# An antibody Fv against an archaeal SUI1 homolog

The surface that this antibody covers is rich in charged side chains and spans a set of strands, the loops beside them and the edge of a helix. It belongs to the protein translation factor SUI1 homolog of Candidatus Lokiarchaeota archaeon. All structures and binding outcomes described here come from computer prediction, not from measurement.

Target: MSICPKCSLPKELCVCGDIEQEESQIKIRVVKRKYGRVVTLIEGLETGVMKDIVNKLKTKCACGGTNKKDHLELQGDHRHVAKDFLIHTGYSEDKILVQ

Starting Fv: VH: QVQLQQSGAELVKPGASVKLSCKASGYTFTRYYMYWVKQRPGQGLEWIGEIYPGNDDTNFNEKFKSKATLTVDKSSSTAYMQLSSLTSEDSAVYYCTRRGLRIYWGQGTLVTVSA VL: DIQMTQSPASLSVSVGETVTITCRASENIEDFLAWYQQKQGKSPQLLVYAADSLNDGVPSRFSGSGSGTQYSLKINSLQSEDFGSYYCQHKYDDPLTFGGGTKLEIK

Co-folded model of the target and the binder:
Amino acid sequence: MSICPKCSLPKELCVCGDIEQEESQIKIRVVKRKYGRVVTLIEGLETGVMKDIVNKLKTKCACGGTNKKDHLELQGDHRHVAKDFLIHTGYSEDKILVQ
Amino acid sequence: QVQLQQSGAELVKPGASVKLSCKASGYTFTRYYMYWVKQRPGQGLEWIGEIYPGNDDTNFNEKFKSKATLTVDKSSSTAYMQLSSLTSEDSAVYYCTRRGLRIYWGQGTLVTVSA
Amino acid sequence: DIQMTQSPASLSVSVGETVTITCRASENIEDFLAWYQQKQGKSPQLLVYAADSLNDGVPSRFSGSGSGTQYSLKINSLQSEDFGSYYCQHKYDDPLTFGGGTKLEIK
């Protein structure tokens, strides 16, 4: 799988030459679920890239996770790792809100 | 800049069908769900259903499952909603909307069903 | 389906007043909630996403708050351009249902 050198996404998911990024705000937050479980939510990513990103984050965090239509979920509190991962991937730090 | 440009107003007879269009620009059309919303005059908003242009996956509010058909044309970045077996209850403004963290709306298309 | 109960249905107020509109979800929606403003004859416009995040260009007199099943939109120091209808919407699970709306009118 080739990676776009500009945005660091797989080339089949890359949009760098087509449009400016319109969904500039990414929100990373935690919620408490049943049985005391903590889940990290990542909102604001394009639906088309979420499966690839969640798979990479699951490996990096050594945790479970899944993608939904509007957000990603990671088991546990991985807000710091997720923010750093997204910055390394090419997302602008000033567009990532951690709560 | 995300823009959703909807087709013009429709005046149709009961029992007919109508096909509404929504042309998208300013984002990658195949990477976001698009959903449709109904608003009858002076009333609230109802979510109809959605389509993912990347693979044509659809999901409907059960209320509208037999009323609405959603399609896309990827080459023109245009989404379509067909409404069938029209009645006066279908007279409304219909909006297309790009789903995401932030939600963008088209300007709406007025459909009037009149004998 | 998740029901959104929005109140009040209408409100008659003067410029300069502070207004609070509430939405109650029938189940926990985990802050997956948006607020919209709709002016007469126009499409809805996003004010707040993710319960408390202000959309670009929205004046700071608007604020969203709440969690779980209870959410609020507050408008401080109401301006003449703020009159219109307001709607909440959950984005927790399909169908993405709306509150019944609040019509904000000049007293």

Binder residues carry the prefix H: or L: for the heavy or light chain and are numbered sequentially along each chain; target residues have no prefix. Each design is compared with the template, the best design so far, and its swaps are carried forward only if it becomes the new template.

Design 1. Introducing H:Tyr52 to Asp, H:Leu101 to Phe and L:Asp31 to Gly decreases the predicted affinity. In the template, H:Tyr52 rests on Thr47, H:Leu101 lies against Gln25, Glu43 and Gly44, and L:Asp31 forms a salt bridge with Arg29. The variant has no reliable pose, and the loss cannot be assigned to any one swap.

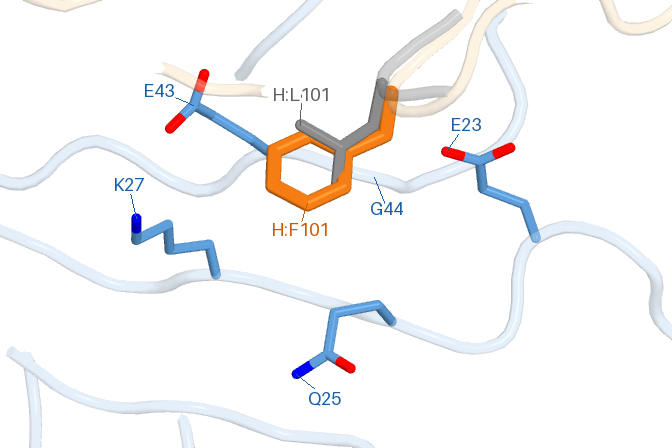
H:Leu101 to Phe, laid onto the template's pose near Gln25, Glu43 and Gly44, with the old side chain gray, the new one orange and target residues blue. In every panel, a dashed line is a polar contact in that particular model; some don't hold up in repeat predictions, and the text doesn't count them.

Design 2. The H:Leu101 to Gly variant is predicted to bind far more tightly than the template. This CDR-H3 position gives up its packing on Gln25, Glu43 and Gly44 and now only grazes Gly44 and Leu45, while neighboring H:Arg102 gains a hydrogen bond to the backbone of Glu22. Removing the side chain probably lets the loop settle against the target. This design becomes the template.

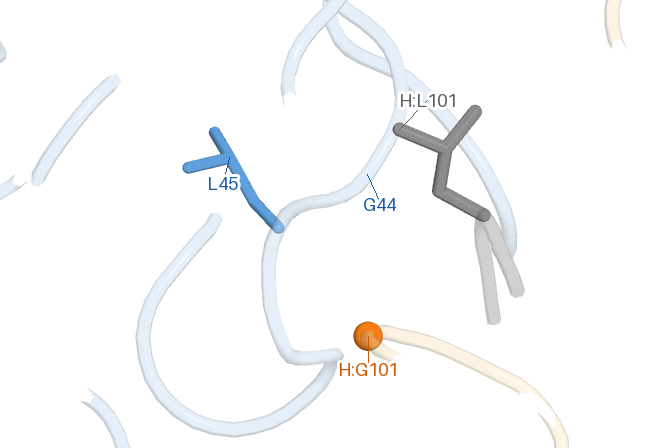
H:Leu101 to Gly beside Gly44 and Leu45, with the old binder laid onto the new pose.

Design 3. For this binder, L:Lys91 to Ser greatly hinders predicted binding. The CDR-L3 lysine only brushes Asp70, yet without it no dependable pose emerges. Its positive charge near that acid may matter more than the light contact suggests.

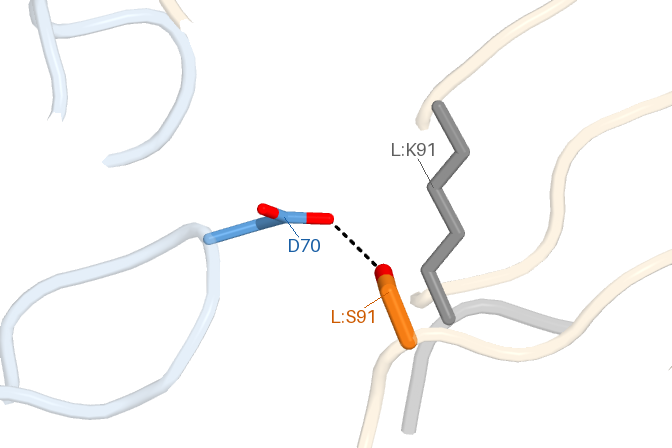
L:Lys91 to Ser, shown with Asp70.

Design 4. The H:Ile103 to Lys variant is modelled as a much weaker binder, with no reliable pose. The isoleucine has no steady contact with the target, so contacts do not explain the result. It may help shape CDR-H3 in a way that a charged side chain cannot.

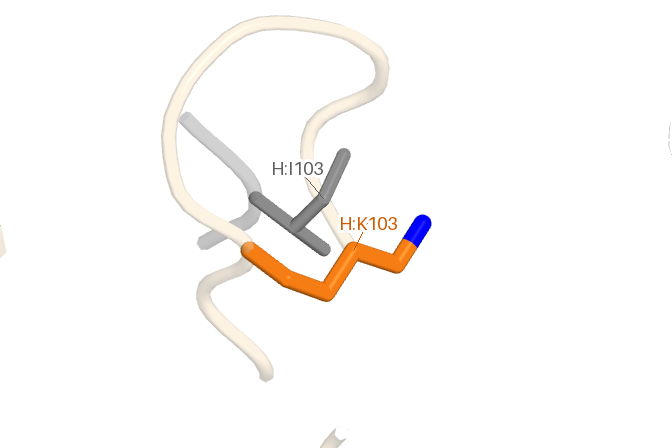
H:Ile103 to Lys, with no target residue close enough to be drawn.

Design 5. Introducing L:Asp31 to Gly increases the predicted affinity. In the current template this CDR-L1 aspartate merely grazes Arg29, as does the glycine. The gains lie elsewhere: H:Tyr27 packs on Glu23, H:Thr28 hydrogen-bonds to Glu20, and H:Arg102 makes a backbone-to-backbone hydrogen bond with Glu23. The swap may allow a small adjustment of the whole Fv. This design becomes the template.

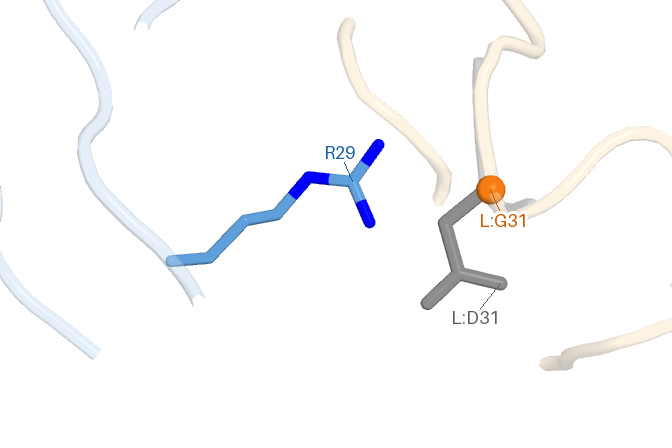
L:Asp31 to Gly, shown with Arg29.

Design 6. The L:Lys91 to Ser variant of the new template is expected to bind far less tightly. Serine, like lysine, makes only marginal contact with Asp70. H:Arg99 loses its packing on Lys69 and H:Tyr27 leaves Glu23, while L:Asp56 gains a salt bridge with Lys95. As in design 3, a long, positive side chain appears to suit the neighborhood of Asp70.

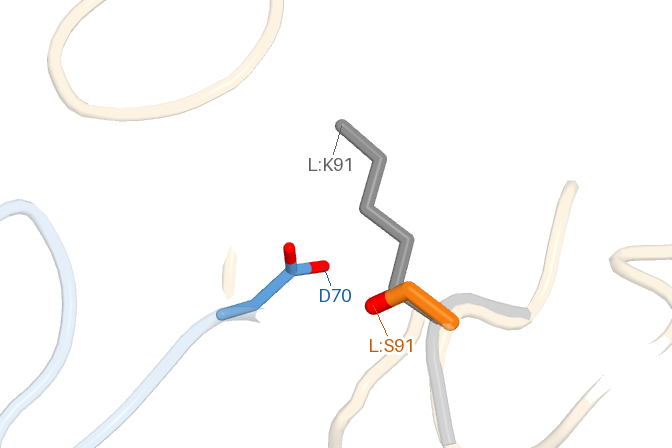
L:Lys91 to Ser beside Asp70.

Design 7. Together, H:Gly101 to Ile, H:Ile103 to Lys and L:Asp52 to Asn hinder predicted binding. The new isoleucine occupies the former leucine site on Gln25, Glu43 and Gly44, and the lysine makes no steady contact. In CDR-L2, the salt bridge with Lys27 becomes a hydrogen bond from an uncharged side chain. Added bulk and lost charge are both plausible causes, but this design does not separate them.

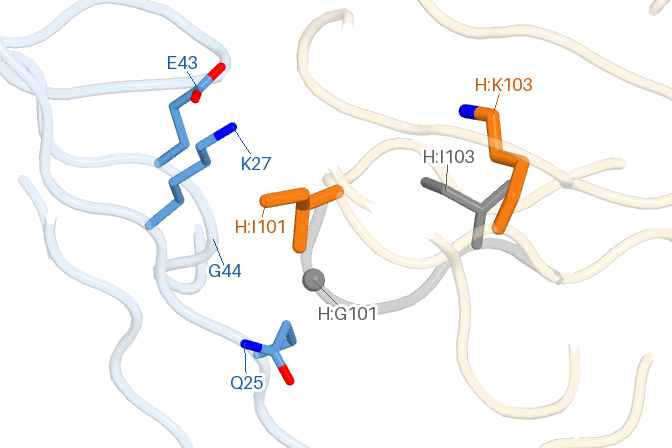
H:Gly101 to Ile and H:Ile103 to Lys, with Gln25, Lys27, Glu43 and Gly44 drawn and the old binder laid onto the new pose.

Design 8. The variant combining H:Gly101 to Ile, H:Ile103 to Lys and L:Lys91 to Ser is computed to be a much weaker binder. It adds bulk beside Gly44 and Leu45 and removes the positive charge near Asp70, and its pose is too uncertain to interpret. The last two swaps have each already proved unfavorable alone.

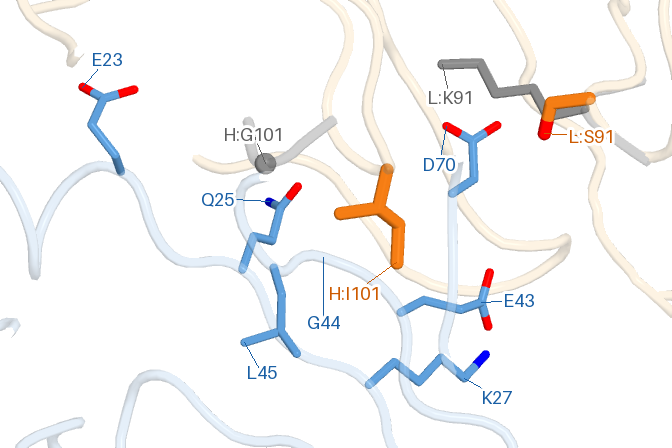
H:Gly101 to Ile and L:Lys91 to Ser, laid onto the template's pose, with target residues including Glu43, Gly44, Leu45 and Asp70.

Design 9. Introducing L:Phe32 to Asp sharply decreases the predicted affinity. The CDR-L1 phenylalanine packs on Leu41, Glu43 and His71, whereas aspartate only skims Lys68 and His71. The pose shifts, and the H:Thr28 hydrogen bond to Glu20 is lost. A short, charged side chain probably cannot cover this patch and may be repelled by Glu43.

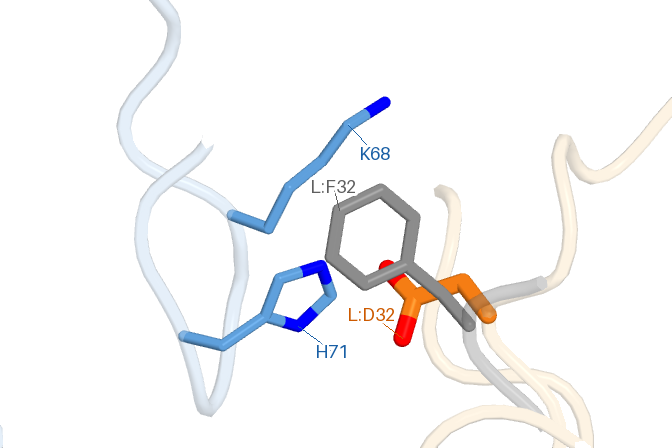
L:Phe32 to Asp near Lys68 and His71, with the old binder laid onto the new pose.

Design 10. The variant with H:Gly101 to Ile alone is predicted to bind far less tightly. Isoleucine adds packing on Glu43 and Gly44, but CDR-H1 loses contacts with Glu20, Glu23 and Gly48. Like leucine, it seems to act as a wedge, making local contact at the expense of the wider fit. The loss is larger than in design 7, which includes this swap, so effects do not simply add.

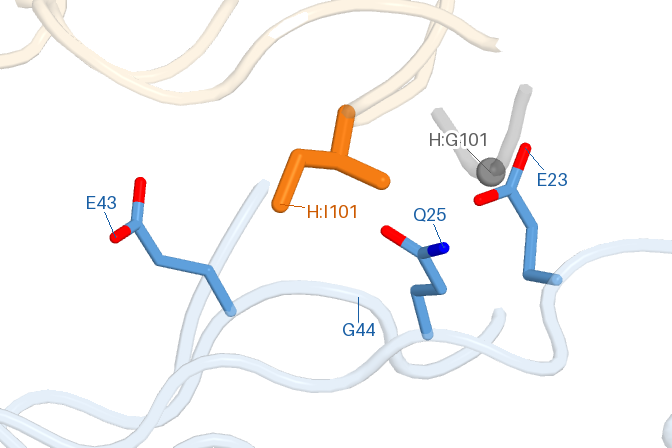
H:Gly101 to Ile among Glu23, Gln25, Glu43 and Gly44, with the old binder laid onto the new pose.

Design 11. For this binder, H:Gly26 to Tyr is about neutral for predicted binding. The CDR-H1 glycine grazes Glu23 and the tyrosine grazes Ile19, while H:Tyr27 loses its packing on Glu23. The position appears to lie at the rim, where a large ring has room but little to grip. The template is kept.

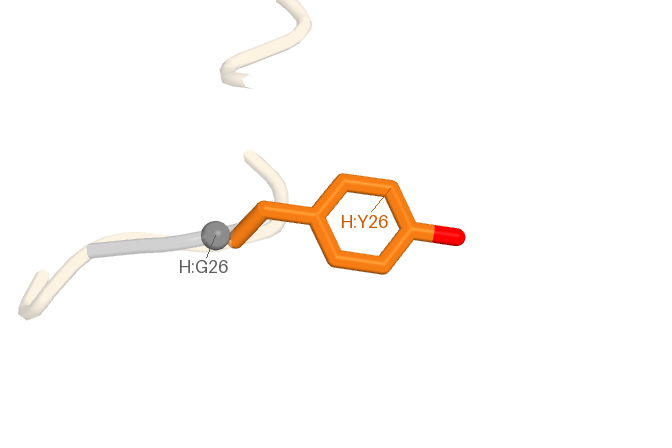
H:Gly26 to Tyr, with no target residue near enough to be drawn.

Design 12. The variant with H:Arg99 to Gln, L:Ser53 to Tyr and L:Asp94 to Ala is modelled as a much weaker binder. In the template, H:Arg99 forms a salt bridge with Asp70, L:Asp94 forms one with Lys69, and L:Ser53 hydrogen-bonds to Lys27. The variant lacks both charges, puts a large ring in place of the serine and yields no trustworthy pose. The share of each swap is unknown.

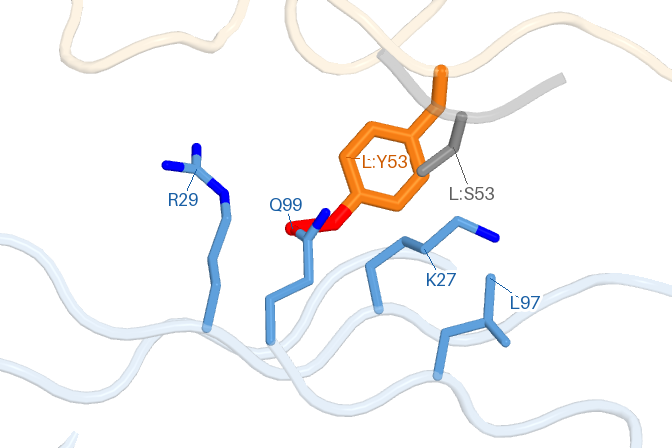
L:Ser53 to Tyr, shown with Lys27, Arg29, Leu97 and Gln99.

Design 13. Introducing H:Tyr33 to Phe, H:Tyr104 to Arg and L:Asp52 to Glu greatly decreases the predicted affinity. H:Phe33 keeps the packing on Thr47 but not on Lys69, and H:Arg104 loses the tyrosine's hydrogen bond to Glu23. L:Glu52 gives up the salt bridge with Lys27 and only brushes Gln99. Any of these losses could contribute, and they show that even a conservative swap need not preserve a contact.

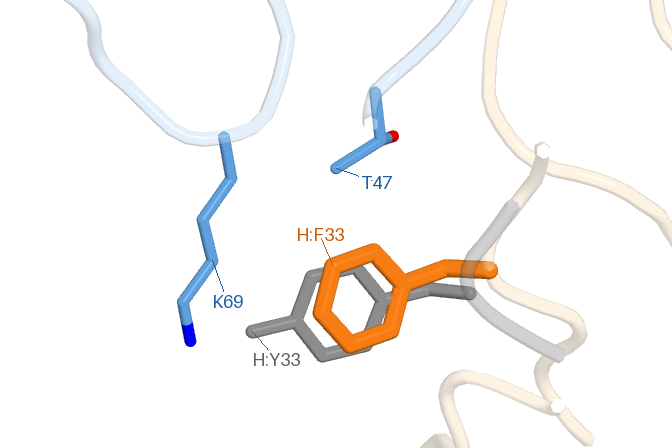
H:Tyr33 to Phe beside Thr47 and Lys69.

Design 14. The L:Ser53 to Asn variant is expected to bind far less tightly. Asparagine retains the hydrogen bond from CDR-L2 to Lys27 and adds packing on it. H:Tyr27 leaves Glu23, but it also does so in the neutral design 11. The contacts therefore do not account for the size of the loss.

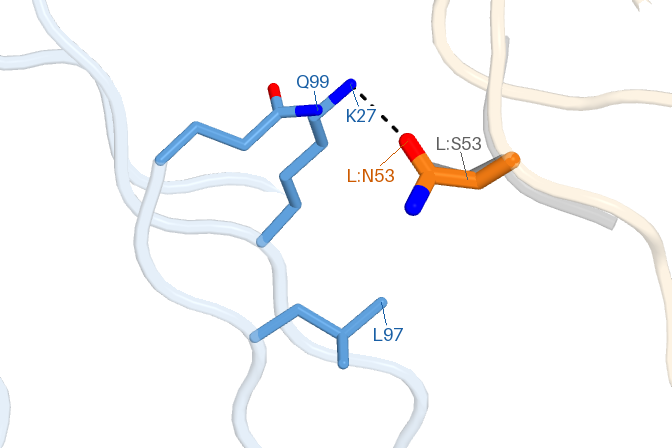
L:Ser53 to Asn, shown with Lys27, Leu97 and Gln99.

Design 15. For this binder, H:Tyr32 to Asp hinders predicted binding. The CDR-H1 tyrosine packs on Glu46. Aspartate keeps that contact and adds a hydrogen bond to the backbone of Thr47, but it places one negative charge beside another. H:Arg98 gains a salt bridge with Glu46, while hydrogen bonds to Glu20 and Glu23 disappear. Repulsion may be part of the cost.

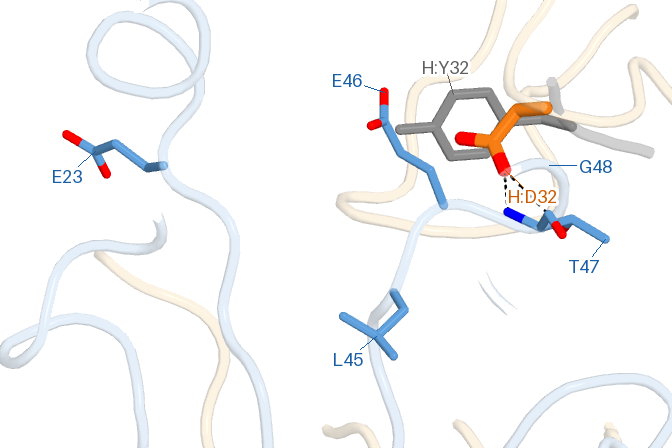
H:Tyr32 to Asp, with target residues including Glu23, Glu46 and Thr47.

Design 16. The variant with H:Tyr52 to Asp, L:Phe32 to Leu and L:Asp93 to Asn is predicted to be a stronger binder. H:Asp52 gives up the CDR-H2 packing on Thr47, while the backbones of H:Tyr33 and H:Arg99 gain hydrogen bonds to that residue and H:Glu50 packs on Lys69. L:Leu32 remains a nonpolar cover for Glu43 and His71 but no longer packs on Leu41. L:Asn93, like the aspartate before it, has no steady contact. Smaller side chains may permit a closer approach to Thr47, though no single swap can be credited. This design becomes the template.

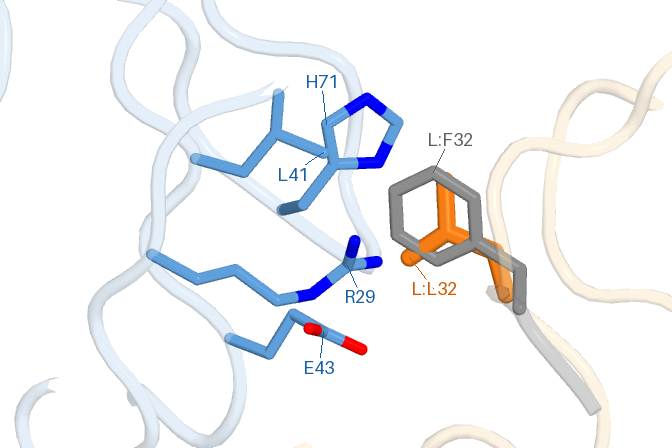
L:Phe32 to Leu, shown with Arg29, Leu41, Glu43 and His71.

Design 17. Introducing H:Gly101 to Ile, L:Lys91 to Ser and L:Asn93 to Asp sharply decreases the predicted affinity. In this template H:Gly101 makes backbone-to-backbone hydrogen bonds with Gly44 and Leu45, and isoleucine replaces them with packing on Ser24, Gly44, Leu45 and Glu46. L:Ser91 hydrogen-bonds to Asp70, where the lysine packed, and L:Asp93 grazes Lys68. The result agrees with the earlier single swaps at H:101 and L:91, although it isolates neither.

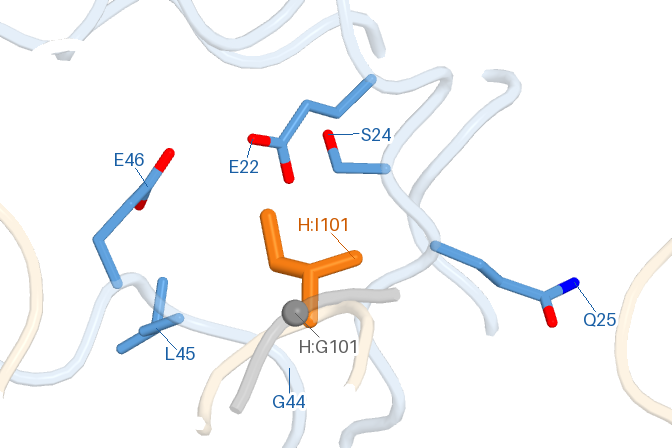
H:Gly101 to Ile, with target residues including Ser24, Gly44, Leu45 and Glu46.

Design 18. The variant with L:Leu32 to Phe, L:Ser53 to Asn and L:Asn93 to Asp is computed to bind far less tightly. L:Phe32 regains Leu41, L:Asn53 adds packing on Lys27, and L:Asp93 makes no steady contact. Elsewhere, H:Glu50 stops packing on Lys69 and L:Glu30 on Val31. Design 14 makes L:Asn53 a likely contributor, but the two reversions may also matter.

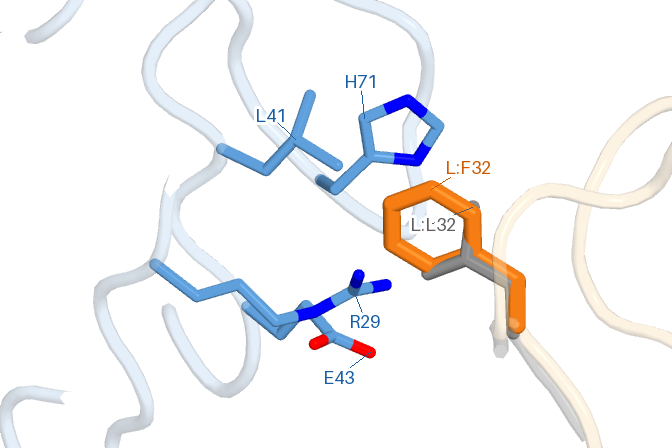
L:Leu32 to Phe, shown with Arg29, Leu41, Glu43 and His71.

Design 16 is the best overall. It carries H:Tyr52 to Asp, H:Leu101 to Gly, L:Asp31 to Gly, L:Phe32 to Leu and L:Asp93 to Asn. Its interface is modelled with confidence, and it is predicted to bind far better than the starting Fv.

Final Fv: VH: QVQLQQSGAELVKPGASVKLSCKASGYTFTRYYMYWVKQRPGQGLEWIGEIDPGNDDTNFNEKFKSKATLTVDKSSSTAYMQLSSLTSEDSAVYYCTRRGGRIYWGQGTLVTVSA VL: DIQMTQSPASLSVSVGETVTITCRASENIEGLLAWYQQKQGKSPQLLVYAADSLNDGVPSRFSGSGSGTQYSLKINSLQSEDFGSYYCQHKYNDPLTFGGGTKLEIK

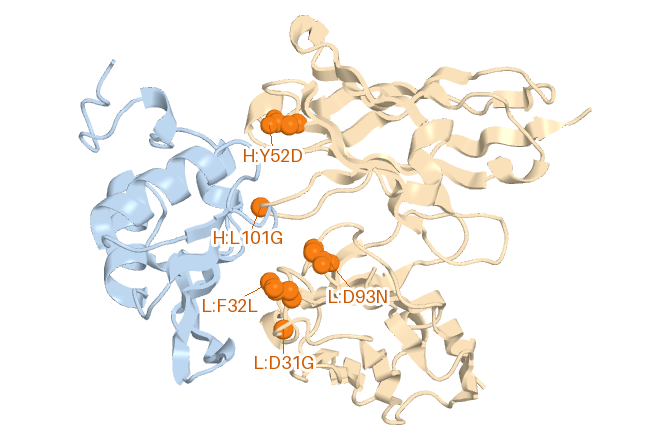
The whole final complex, with the target pale blue, the binder pale orange and the side chains that differ from the start as orange spheres.

The predictions favor a binder that fits closely against the target loop from Gly44 to Gly48. Glycine at H:101 bonds to this loop through its backbone, as do H:Arg31, H:Tyr33 and H:Arg99, while H:Tyr32 offers an uncharged ring to Glu46. Beside it, H:Thr28 and H:Arg102 hold Glu20 and Glu23.

Around this center, the favored design matches charges, although not every pair is tested alone. H:Glu50 and L:Asp94 meet Lys69, H:Arg99 and L:Lys91 meet Asp70, L:Glu30 meets Arg33, and L:Asp52 meets Lys27 with the small L:Ser53 alongside. The models also prefer a nonpolar side chain at L:32 over Glu43 and His71, glycine at L:31, and isoleucine rather than lysine at H:103.

The predictions argue against bulk at H:101, aspartate at H:32 or L:32, serine at L:91 and asparagine at L:53. On this surface, extra side-chain contact at one position does not by itself signal better predicted binding.